# A nanobody at the proline loop of a KH domain protein

A proline sits in the middle of this binding site, offering a small nonpolar surface in a loop with a glutamate on either side. The target is a K Homology (KH) domain-containing protein, and the binder is a nanobody whose three binding loops, CDR1 to CDR3, cover the proline and nearby strands and helices.

Target sequence: MAGTIDMKLMRYINLLSKVSGVRTTKCFLYNNQIVFAVPKNLVSKAIGKGAENVRKLKSILGKRIKIVSIPSSNSREEISRFVESIVEPVEFNMLNINNGVLTISANRQSKAALIGRNRVREKELFEILKNSFNIREFKIV

Starting nanobody: EVQLVESGGGLVQAGESLRLSCAASGSTYSINSMGWYRQPPGKQREGVAAISSDGRIWYAESVKGRFAISKANAKNTVYLQMNSLRPEDTAVYYCKVRTATDTYWGQGTQVTVSS

In silico complex, binder last:
């Protein structure tokens, strides 16, 4: 599954490659962060010793940077871990997937945080899920 | 790999304070967040507080205003200051650390609040 790329995301991907030597096509925006998803075995290289690459990217781009690992499978457990890594520090109770419908259960405070002002975070997360796992519907309950 | 050492639990009276700490060692450069869960007697484990590597904080509603999470970056240590403790805060408290690749849990520390 390929993520959506536009000119801005392409610039970010190219900069990660230049700074760290790690190439990925999986880059997205979430909660005013640039999130790079890389294979598990390349996470340390992307971050750099002492987080030097992440600090350099943050300095150049002026934005918060998060490195996450690409799920090793489309299992519920791996998708849940991926979503947890994107939304942290916000916690949720459970994630379920049934017939292309992904549902996250969370208490009221977490639900509000996952939705965000004008539903922006909810829309961002749905786009990531759709592009990464071919999810057709997303619900926060 | 990340190893976690928790400390600071114990028995206190309602209204008193405790401070929990959790020190992470090993491959700590990839830590994305650190936080605390608790398991009350006979109940499922629940989230308490978390702090991301960039300083963003989350609290469960039940502890907001009473508990404060913080971290010491140089020590890769997260703290939970628990003020105005209530008997319903009685639980085993677990440190949780998420890296870019994995989630790690501490062994747990007992907090008991007597009325």
């Amino acid at each position: 599954m390929a993520g959506t790329i536009d000119m801005k995301l392409m610039r970010y991907i190219n900069l990660l490659s230049k700074v760290s030597g790690v190439r990925t096509t999986k880059c997205f925006l979430y909660n005013n962060q640039i999130v790079f998803a890389v294979p598990k075995n390349l996470v340390s290289k992307a971050i750099g010793k002492g987080a030097e690459n992440v600090r350099k990217l943050k300095s150049i781009l002026g934005k918060r940077i998060k490195i996450v690992s690409i799920p090793s499978s489309n299992s519920r457990e791996e998708i849940s871990r991926f979503v947890e890594s994107i939304v942290e520090p916000v916690e949720f109770n459970m994630l379920n997937i049934n017939n292309g419908v992904l549902t996250i259960s969370a208490n009221r405070q977490s639900k509000a945080a996952l939705i965000g002002r004008n539903r922006v975070r909810e829309k961002e997360l749905f786009e990531i899920l759709k592009n990464s796992f071919n999810i057709r519907e997303f619900k926060i309950v | 790999e990340v190893q976690l050492v928790e400390s600071g639990g114990g028995l206190v009276q309602a209204g008193e304070s405790l401070r929990l700490s959790c020190a992470a060692s090993g491959s700590t450069y990839s830590i994305n967040s650190m936080g605390w869960y608790r398991q009350p007697p006979g109940k499922q484990r629940e989230g308490v507080a978390a702090i991301s590597s960039d300083g963003r904080i989350w609290y469960a509603e039940s502890v907001k205003g009473r508990f404060a999470i913080s971290k010491a970056n140089a020590k890769n240590t997260v703290y939970l200051q628990m003020n105005s403790l209530r008997p319903e805060d009685t639980a085993v408290y677990y440190c949780k650390v998420r890296t870019a690749t994995d989630t790690y849990w501490g062994q747990g520390t007992q907090v008991t609040v007597s009325s």

All structures and binding changes here come from a computational model's assessment of predicted interfaces, and none is measured. Numbering runs sequentially along each chain, without an antibody numbering scheme. Each step alters the best design so far and is compared with it.

## CDR2 over Pro89 and Arg64

The first step is Arg56→Asp in CDR2. The binder's arginine rests on target Pro89, close to the like charge of target Arg64. The swap is predicted to make a better binder and is carried forward. Asp56 keeps the proline contact and forms a salt bridge with Arg64, while binder Asp54 gains one with target Lys58. Turning repulsion into attraction probably explains the gain.

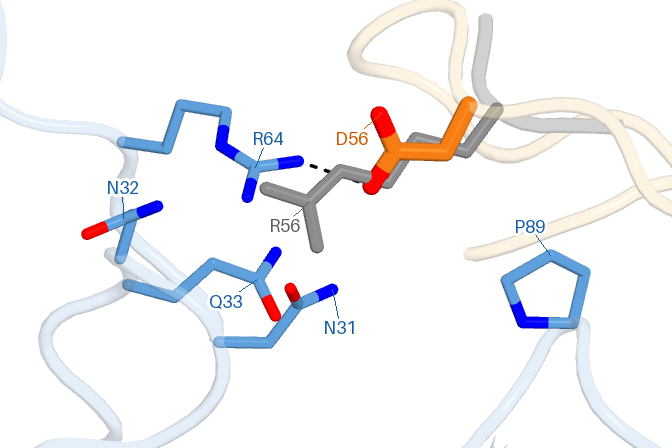
Arg56→Asp near target Gln33, Arg64 and Pro89, with the old side chain gray, the new one orange and target residues blue. Each close-up shows one of several predicted models, with close polar atoms joined by dashes; only those that persist from model to model count as bonds in the text.

Next comes Ala50→Val, at another CDR2 residue touching Pro89. Versus the best design so far, the valine version is expected to bind better, and it is kept. The larger side chain reaches both Pro89 and target Glu91. Closer nonpolar packing seems to outweigh the loss of binder Lys96's salt bridge to Glu91.

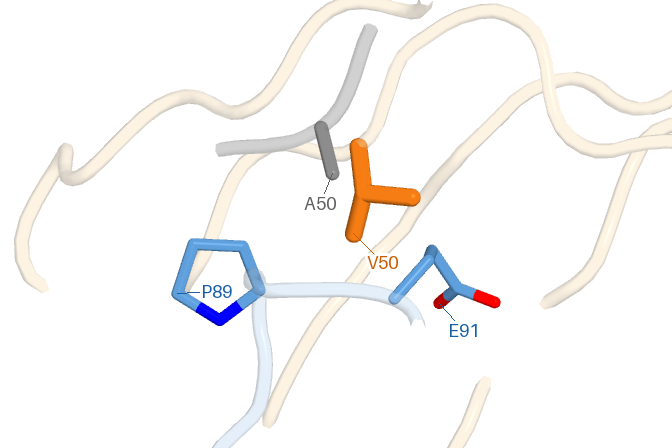
Ala50→Val beside target Pro89 and Glu91.

## CDR1 and CDR2 between Glu88 and the strand

One step combines Ser30→Asp, Asn32→Lys, Ser52→Arg and Asp56→Asn. Beforehand, binder Ser30 grazes target Ile47, Asn32 hydrogen-bonds to the backbone of target Ile67, Ser52 touches Pro89, and Asp56 pairs with Arg64. The variant is modelled to associate less readily and is set aside.

The nanobody shifts on the target. Arg52 gains a salt bridge to target Glu88, but Lys32 only brushes that residue, and Asp30 and Asn56 have no lasting partners. Hydrogen bonds from binder Ser33 to Glu88 and binder Tyr37 to Glu91 also disappear. The new contacts apparently fail to repay these losses, though no single swap can be blamed.

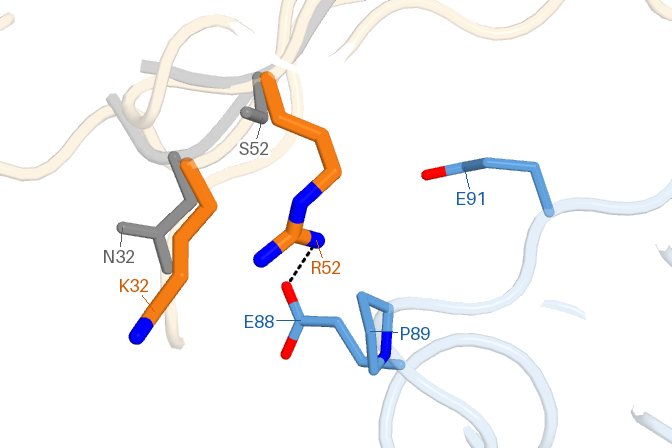
Ser52→Arg and Asn32→Lys near target Glu88, Pro89 and Glu91, with the old binder laid onto the new pose.

Asn32→Gln lengthens the CDR1 side chain that bonds to the Ile67 backbone. The prediction is a worse binder, so asparagine stays. Glutamine still makes that bond, but binder Asp54 loses its hydrogen bond to target Gln33, and binder Ala100 loses its backbone pairing with target Ser69. The extra length may displace the neighboring loops.

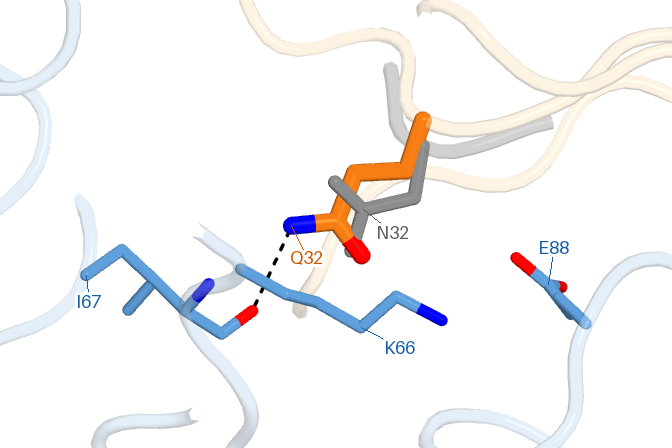
Asn32→Gln beside target Lys66, Ile67 and Glu88.

Ser33→Ala removes the binder hydroxyl that hydrogen-bonds to Glu88. Compared with the best design so far, it is predicted to bind far worse and is dropped. Alanine touches the glutamate but cannot donate a hydrogen bond, which probably leaves the carboxylate covered without that polar partner.

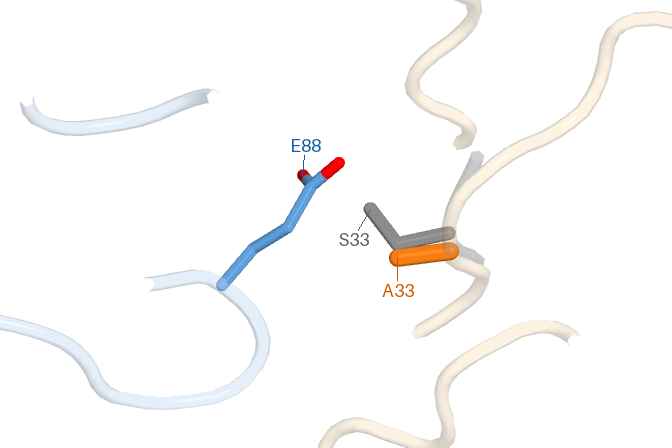
Ser33→Ala facing target Glu88.

Asp54→Tyr replaces a CDR2 residue that hydrogen-bonds to Gln33 and forms a salt bridge with Arg64. The variant is expected to associate more readily and becomes the best design so far. Tyrosine lies against target Lys58, Arg64 and Ile65 and hydrogen-bonds to the Ile65 backbone. Lysine and arginine have long hydrocarbon stems, so a ring that covers them and also reaches the backbone plausibly offers more than the charge pair does.

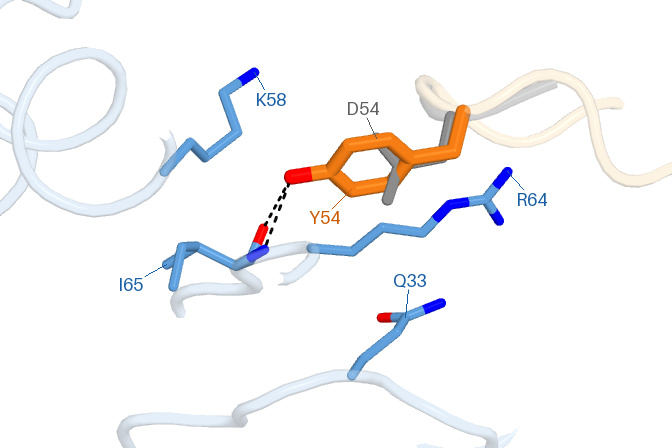
Asp54→Tyr among target Gln33, Lys58, Arg64 and Ile65.

## The acidic loop and the edges of the site

The next step joins Trp58→Ile, Lys96→Arg, Arg98→Ser and Asp102→Tyr. Binder Trp58 covers target Pro89, Val90 and Glu91 and hydrogen-bonds to target Ser110. In CDR3, Arg98 forms salt bridges with target Glu84 and Glu88, Asp102 forms one with target Lys40, and Lys96 has no regular contact.

Together the swaps make for a far worse predicted binder and are discarded. The model cannot place this variant with confidence, so its contacts are unknown. Removing a broad aromatic surface and two charged anchors is a likely cause, but their shares cannot be separated.

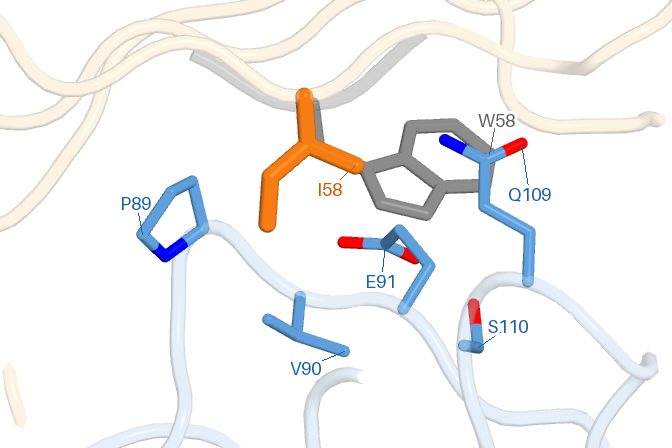
Trp58→Ile near target Pro89, Val90, Glu91, Gln109 and Ser110, with the variant laid onto the earlier design's pose.

Ile57→Ala trims a CDR2 residue that only skims Pro89. It is computed to bind about as well as the best design so far, which remains unchanged. Alanine makes the same marginal contact, suggesting that the larger side chain adds little.

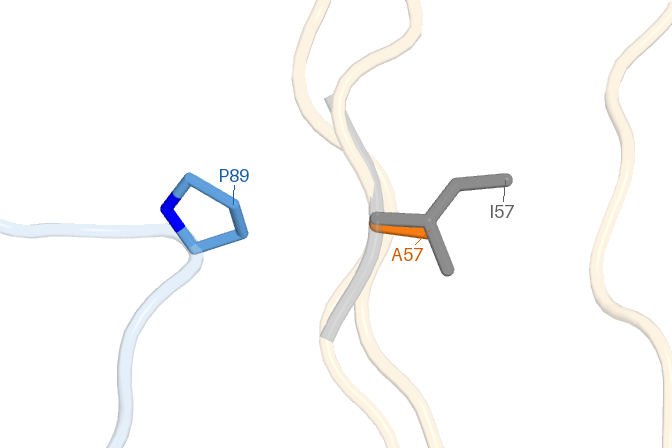
Ile57→Ala near target Pro89.

Tyr29→Gln changes a CDR1 ring lying on target Gly50 and Ala51. The variant is predicted to associate about as readily, and it is not adopted at this step. Glutamine keeps only the Gly50 contact, so this edge does not appear to need an aromatic residue.

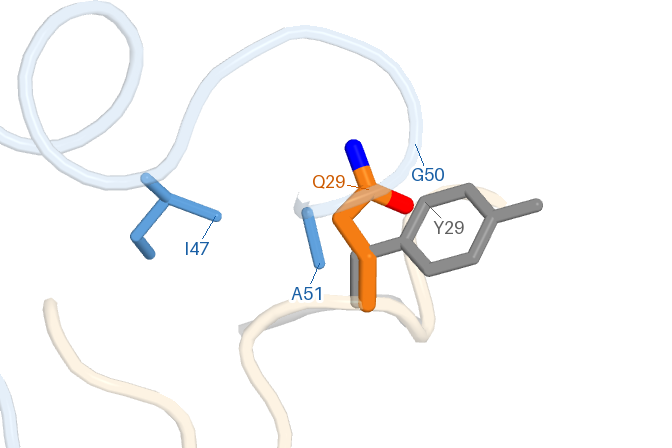
Tyr29→Gln near target Ile47, Gly50 and Ala51.

Tyr29→Gln and Ile57→Ala then return alongside Thr101→Arg and Thr103→Val in CDR3. Binder Thr101 rests on target Lys40 and Val43, while Thr103 has no consistent contact. The combination is modelled as a better binder, and all four swaps are carried forward.

Arg101 touches the same pair as threonine, Val103 finds no steady partner, and binder Ser30 now settles against Ile47. The first two swaps change little individually, which points toward the CDR3 pair or a joint effect. The contacts offer no clear explanation.

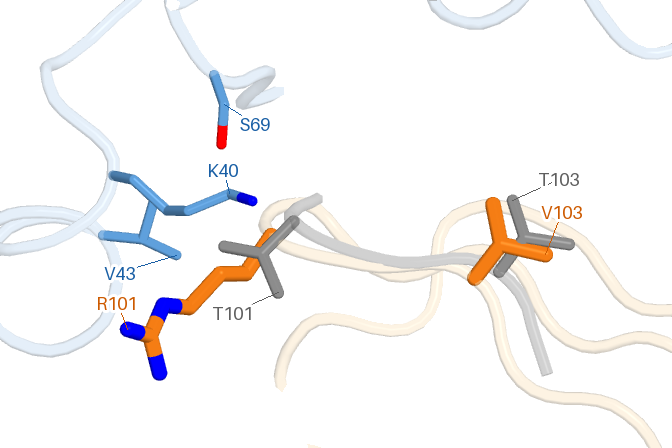
Thr101→Arg and Thr103→Val near target Lys40, Val43 and Ser69.

## The basic patches and the central polar contacts

Tyr54→Thr removes the binder ring that lies on Lys58 and Arg64 and bonds to the Ile65 backbone. Versus the best design so far, it is expected to bind worse, so tyrosine stays. Threonine keeps only the Arg64 contact and is presumably too short to reach the others.

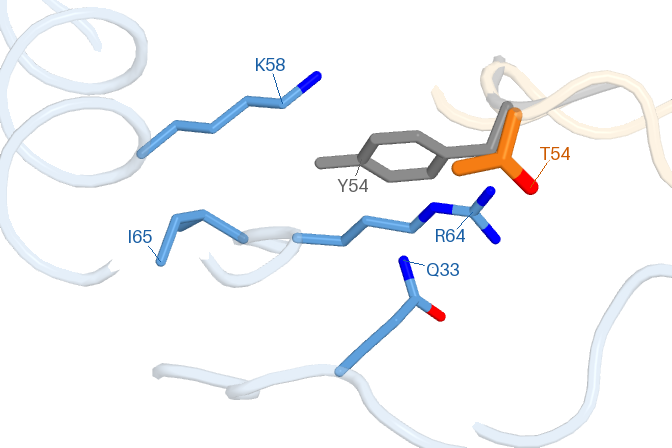
Tyr54→Thr among target Gln33, Lys58, Arg64 and Ile65.

Another step combines Asn32→Leu, Tyr54→Phe, Arg98→Lys and Arg101→Thr. Binder Asn32 and Tyr54 bond to the target backbone, Arg98 pairs with Glu84 and Glu88, and Arg101 touches Lys40 and Val43. The variant is predicted to associate far less readily and is rejected.

Leu32 now touches target Lys66 and Ser85, and Phe54 touches Gln33, Arg64 and Lys66, but neither side chain can make the former hydrogen bond. Lys98 pairs only with Glu88, Thr101 retains its neighbors, and Ala100 loses its backbone pairing with Ser69. The accumulated polar losses probably matter, though this step isolates none of them.

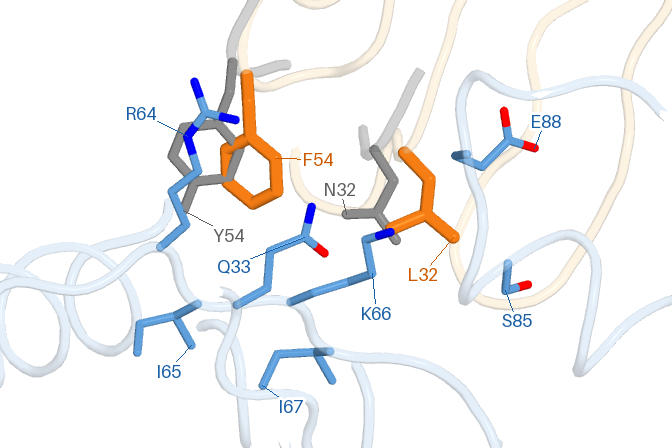
Tyr54→Phe and Asn32→Leu near target Gln33, Arg64, Ile65, Lys66, Ile67, Ser85 and Glu88.

Asp102→Ser takes away the CDR3 charge paired with Lys40. It makes for a far worse binder in the prediction and is not kept. Serine has no stable target contact, and the nanobody adopts a different pose. The salt bridge likely helps hold this end of the interface in place.

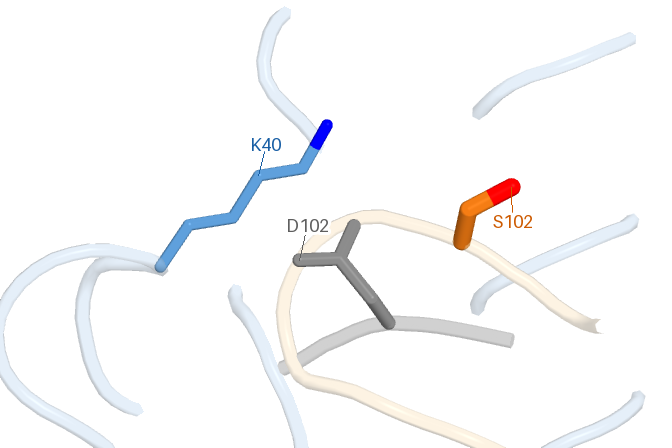
Asp102→Ser near target Lys40.

Tyr59→Glu alters a CDR2 residue now in only faint contact with target Gln109. The variant is computed to bind far worse than the best design so far, and tyrosine remains. Glu59 makes no steady contact, binder Lys64 loses its hydrogen bond to Gln109, and binder Ser30 and Ser52 lose their contacts with Ile47 and Pro89. The tyrosine's slight contact does not explain so large an effect, and it may instead support the binder's local shape.

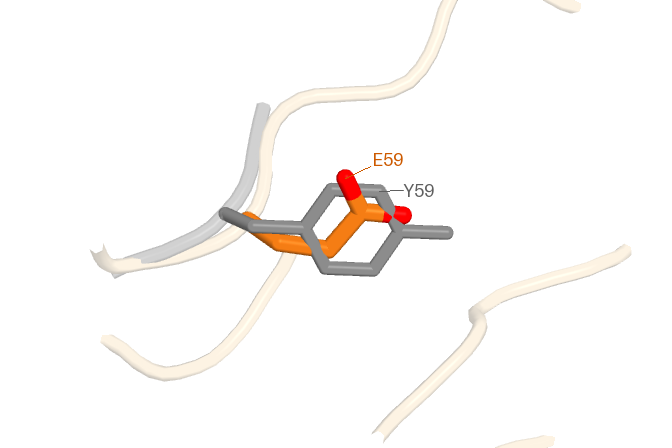
Tyr59→Glu, with the old binder laid onto the new pose and no target residue close enough to be drawn.

Tyr54→Ser puts a small hydroxyl side chain in place of the ring spanning Lys58, Arg64 and the Ile65 backbone. The variant is expected to associate far less readily and is dropped. Serine scarcely reaches Arg64, and binder Asp56 loses contact with Pro89. Together with the threonine result, this suggests that a hydroxyl is not enough without tyrosine's reach and surface.

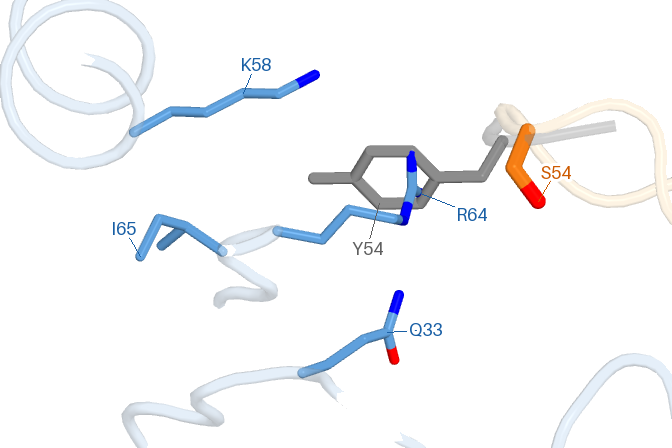
Ser54 replacing Tyr54 near target Gln33, Lys58, Arg64 and Ile65.

Ser33→Met exchanges the binder's hydrogen-bond donor to Glu88 for a long nonpolar side chain. The model predicts a far worse binder, so serine stays. Methionine touches Glu88 without bonding to it, and the pose changes. Since the small alanine also fares badly, the missing hydroxyl is the likeliest shared cause.

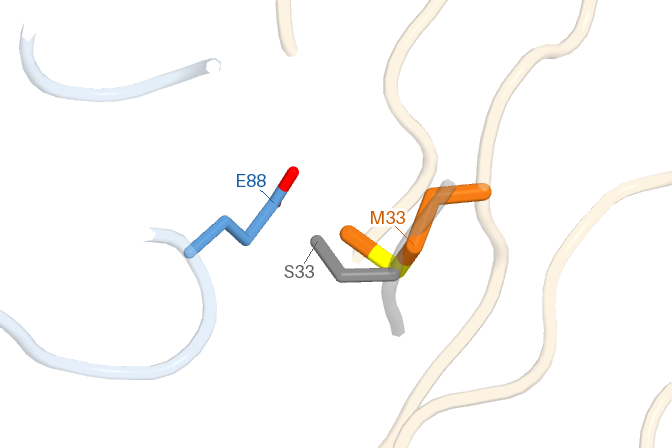
Ser33→Met facing target Glu88.

## What the target wants from a binder

The best design overall carries Tyr29→Gln, Ala50→Val, Asp54→Tyr, Arg56→Asp, Ile57→Ala, Thr101→Arg and Thr103→Val. Its interface is modelled with confidence, and it is predicted to bind far better than the starting nanobody.

Final nanobody: EVQLVESGGGLVQAGESLRLSCAASGSTQSINSMGWYRQPPGKQREGVAVISSYGDAWYAESVKGRFAISKANAKNTVYLQMNSLRPEDTAVYYCKVRTARDVYWGQGTQVTVSS

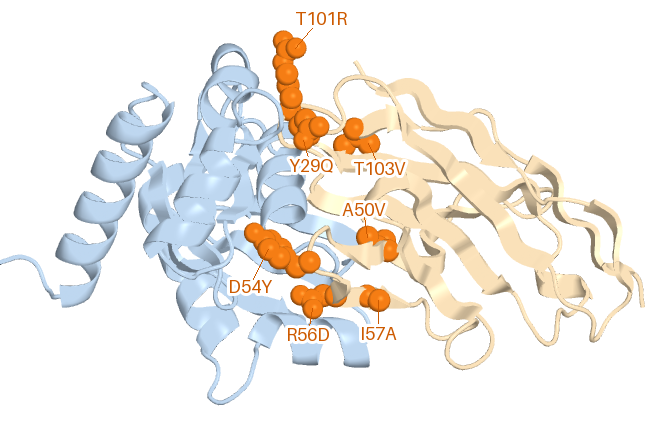
The whole final complex, with the target pale blue, the binder pale orange and side chains that differ from the start as orange spheres.

The predictions favor nonpolar cover over the target's Pro89, with polar partners for the acids around it. Binder Val50 and Trp58 provide the cover, Ser33 donates a hydrogen bond to Glu88, Tyr37 bonds to Glu91, and Arg98 pairs with Glu84 and Glu88. Single swaps support Val50 and Ser33. The case for Trp58 and Arg98 rests on contacts and combined swaps, and Tyr37 is untested.

At the target's basic residues, the predictions favor acids at binder positions 56 and 102, facing Arg64 and Lys40. Position 54 does best with tyrosine, which covers Lys58 and Arg64 while bonding to the Ile65 backbone. Along the same strand, binder Asn32 bonds to the Ile67 backbone, and the backbone of binder Ala100 pairs with Ser69.

Binder positions 29 and 57 tolerate the swaps tried. The predictions argue against a positive charge at 56, nonpolar side chains at 33, serine or threonine at 54, a longer amide at 32 and loss of the acid at 102. They also argue against glutamate in place of Tyr59, however little that tyrosine touches the target.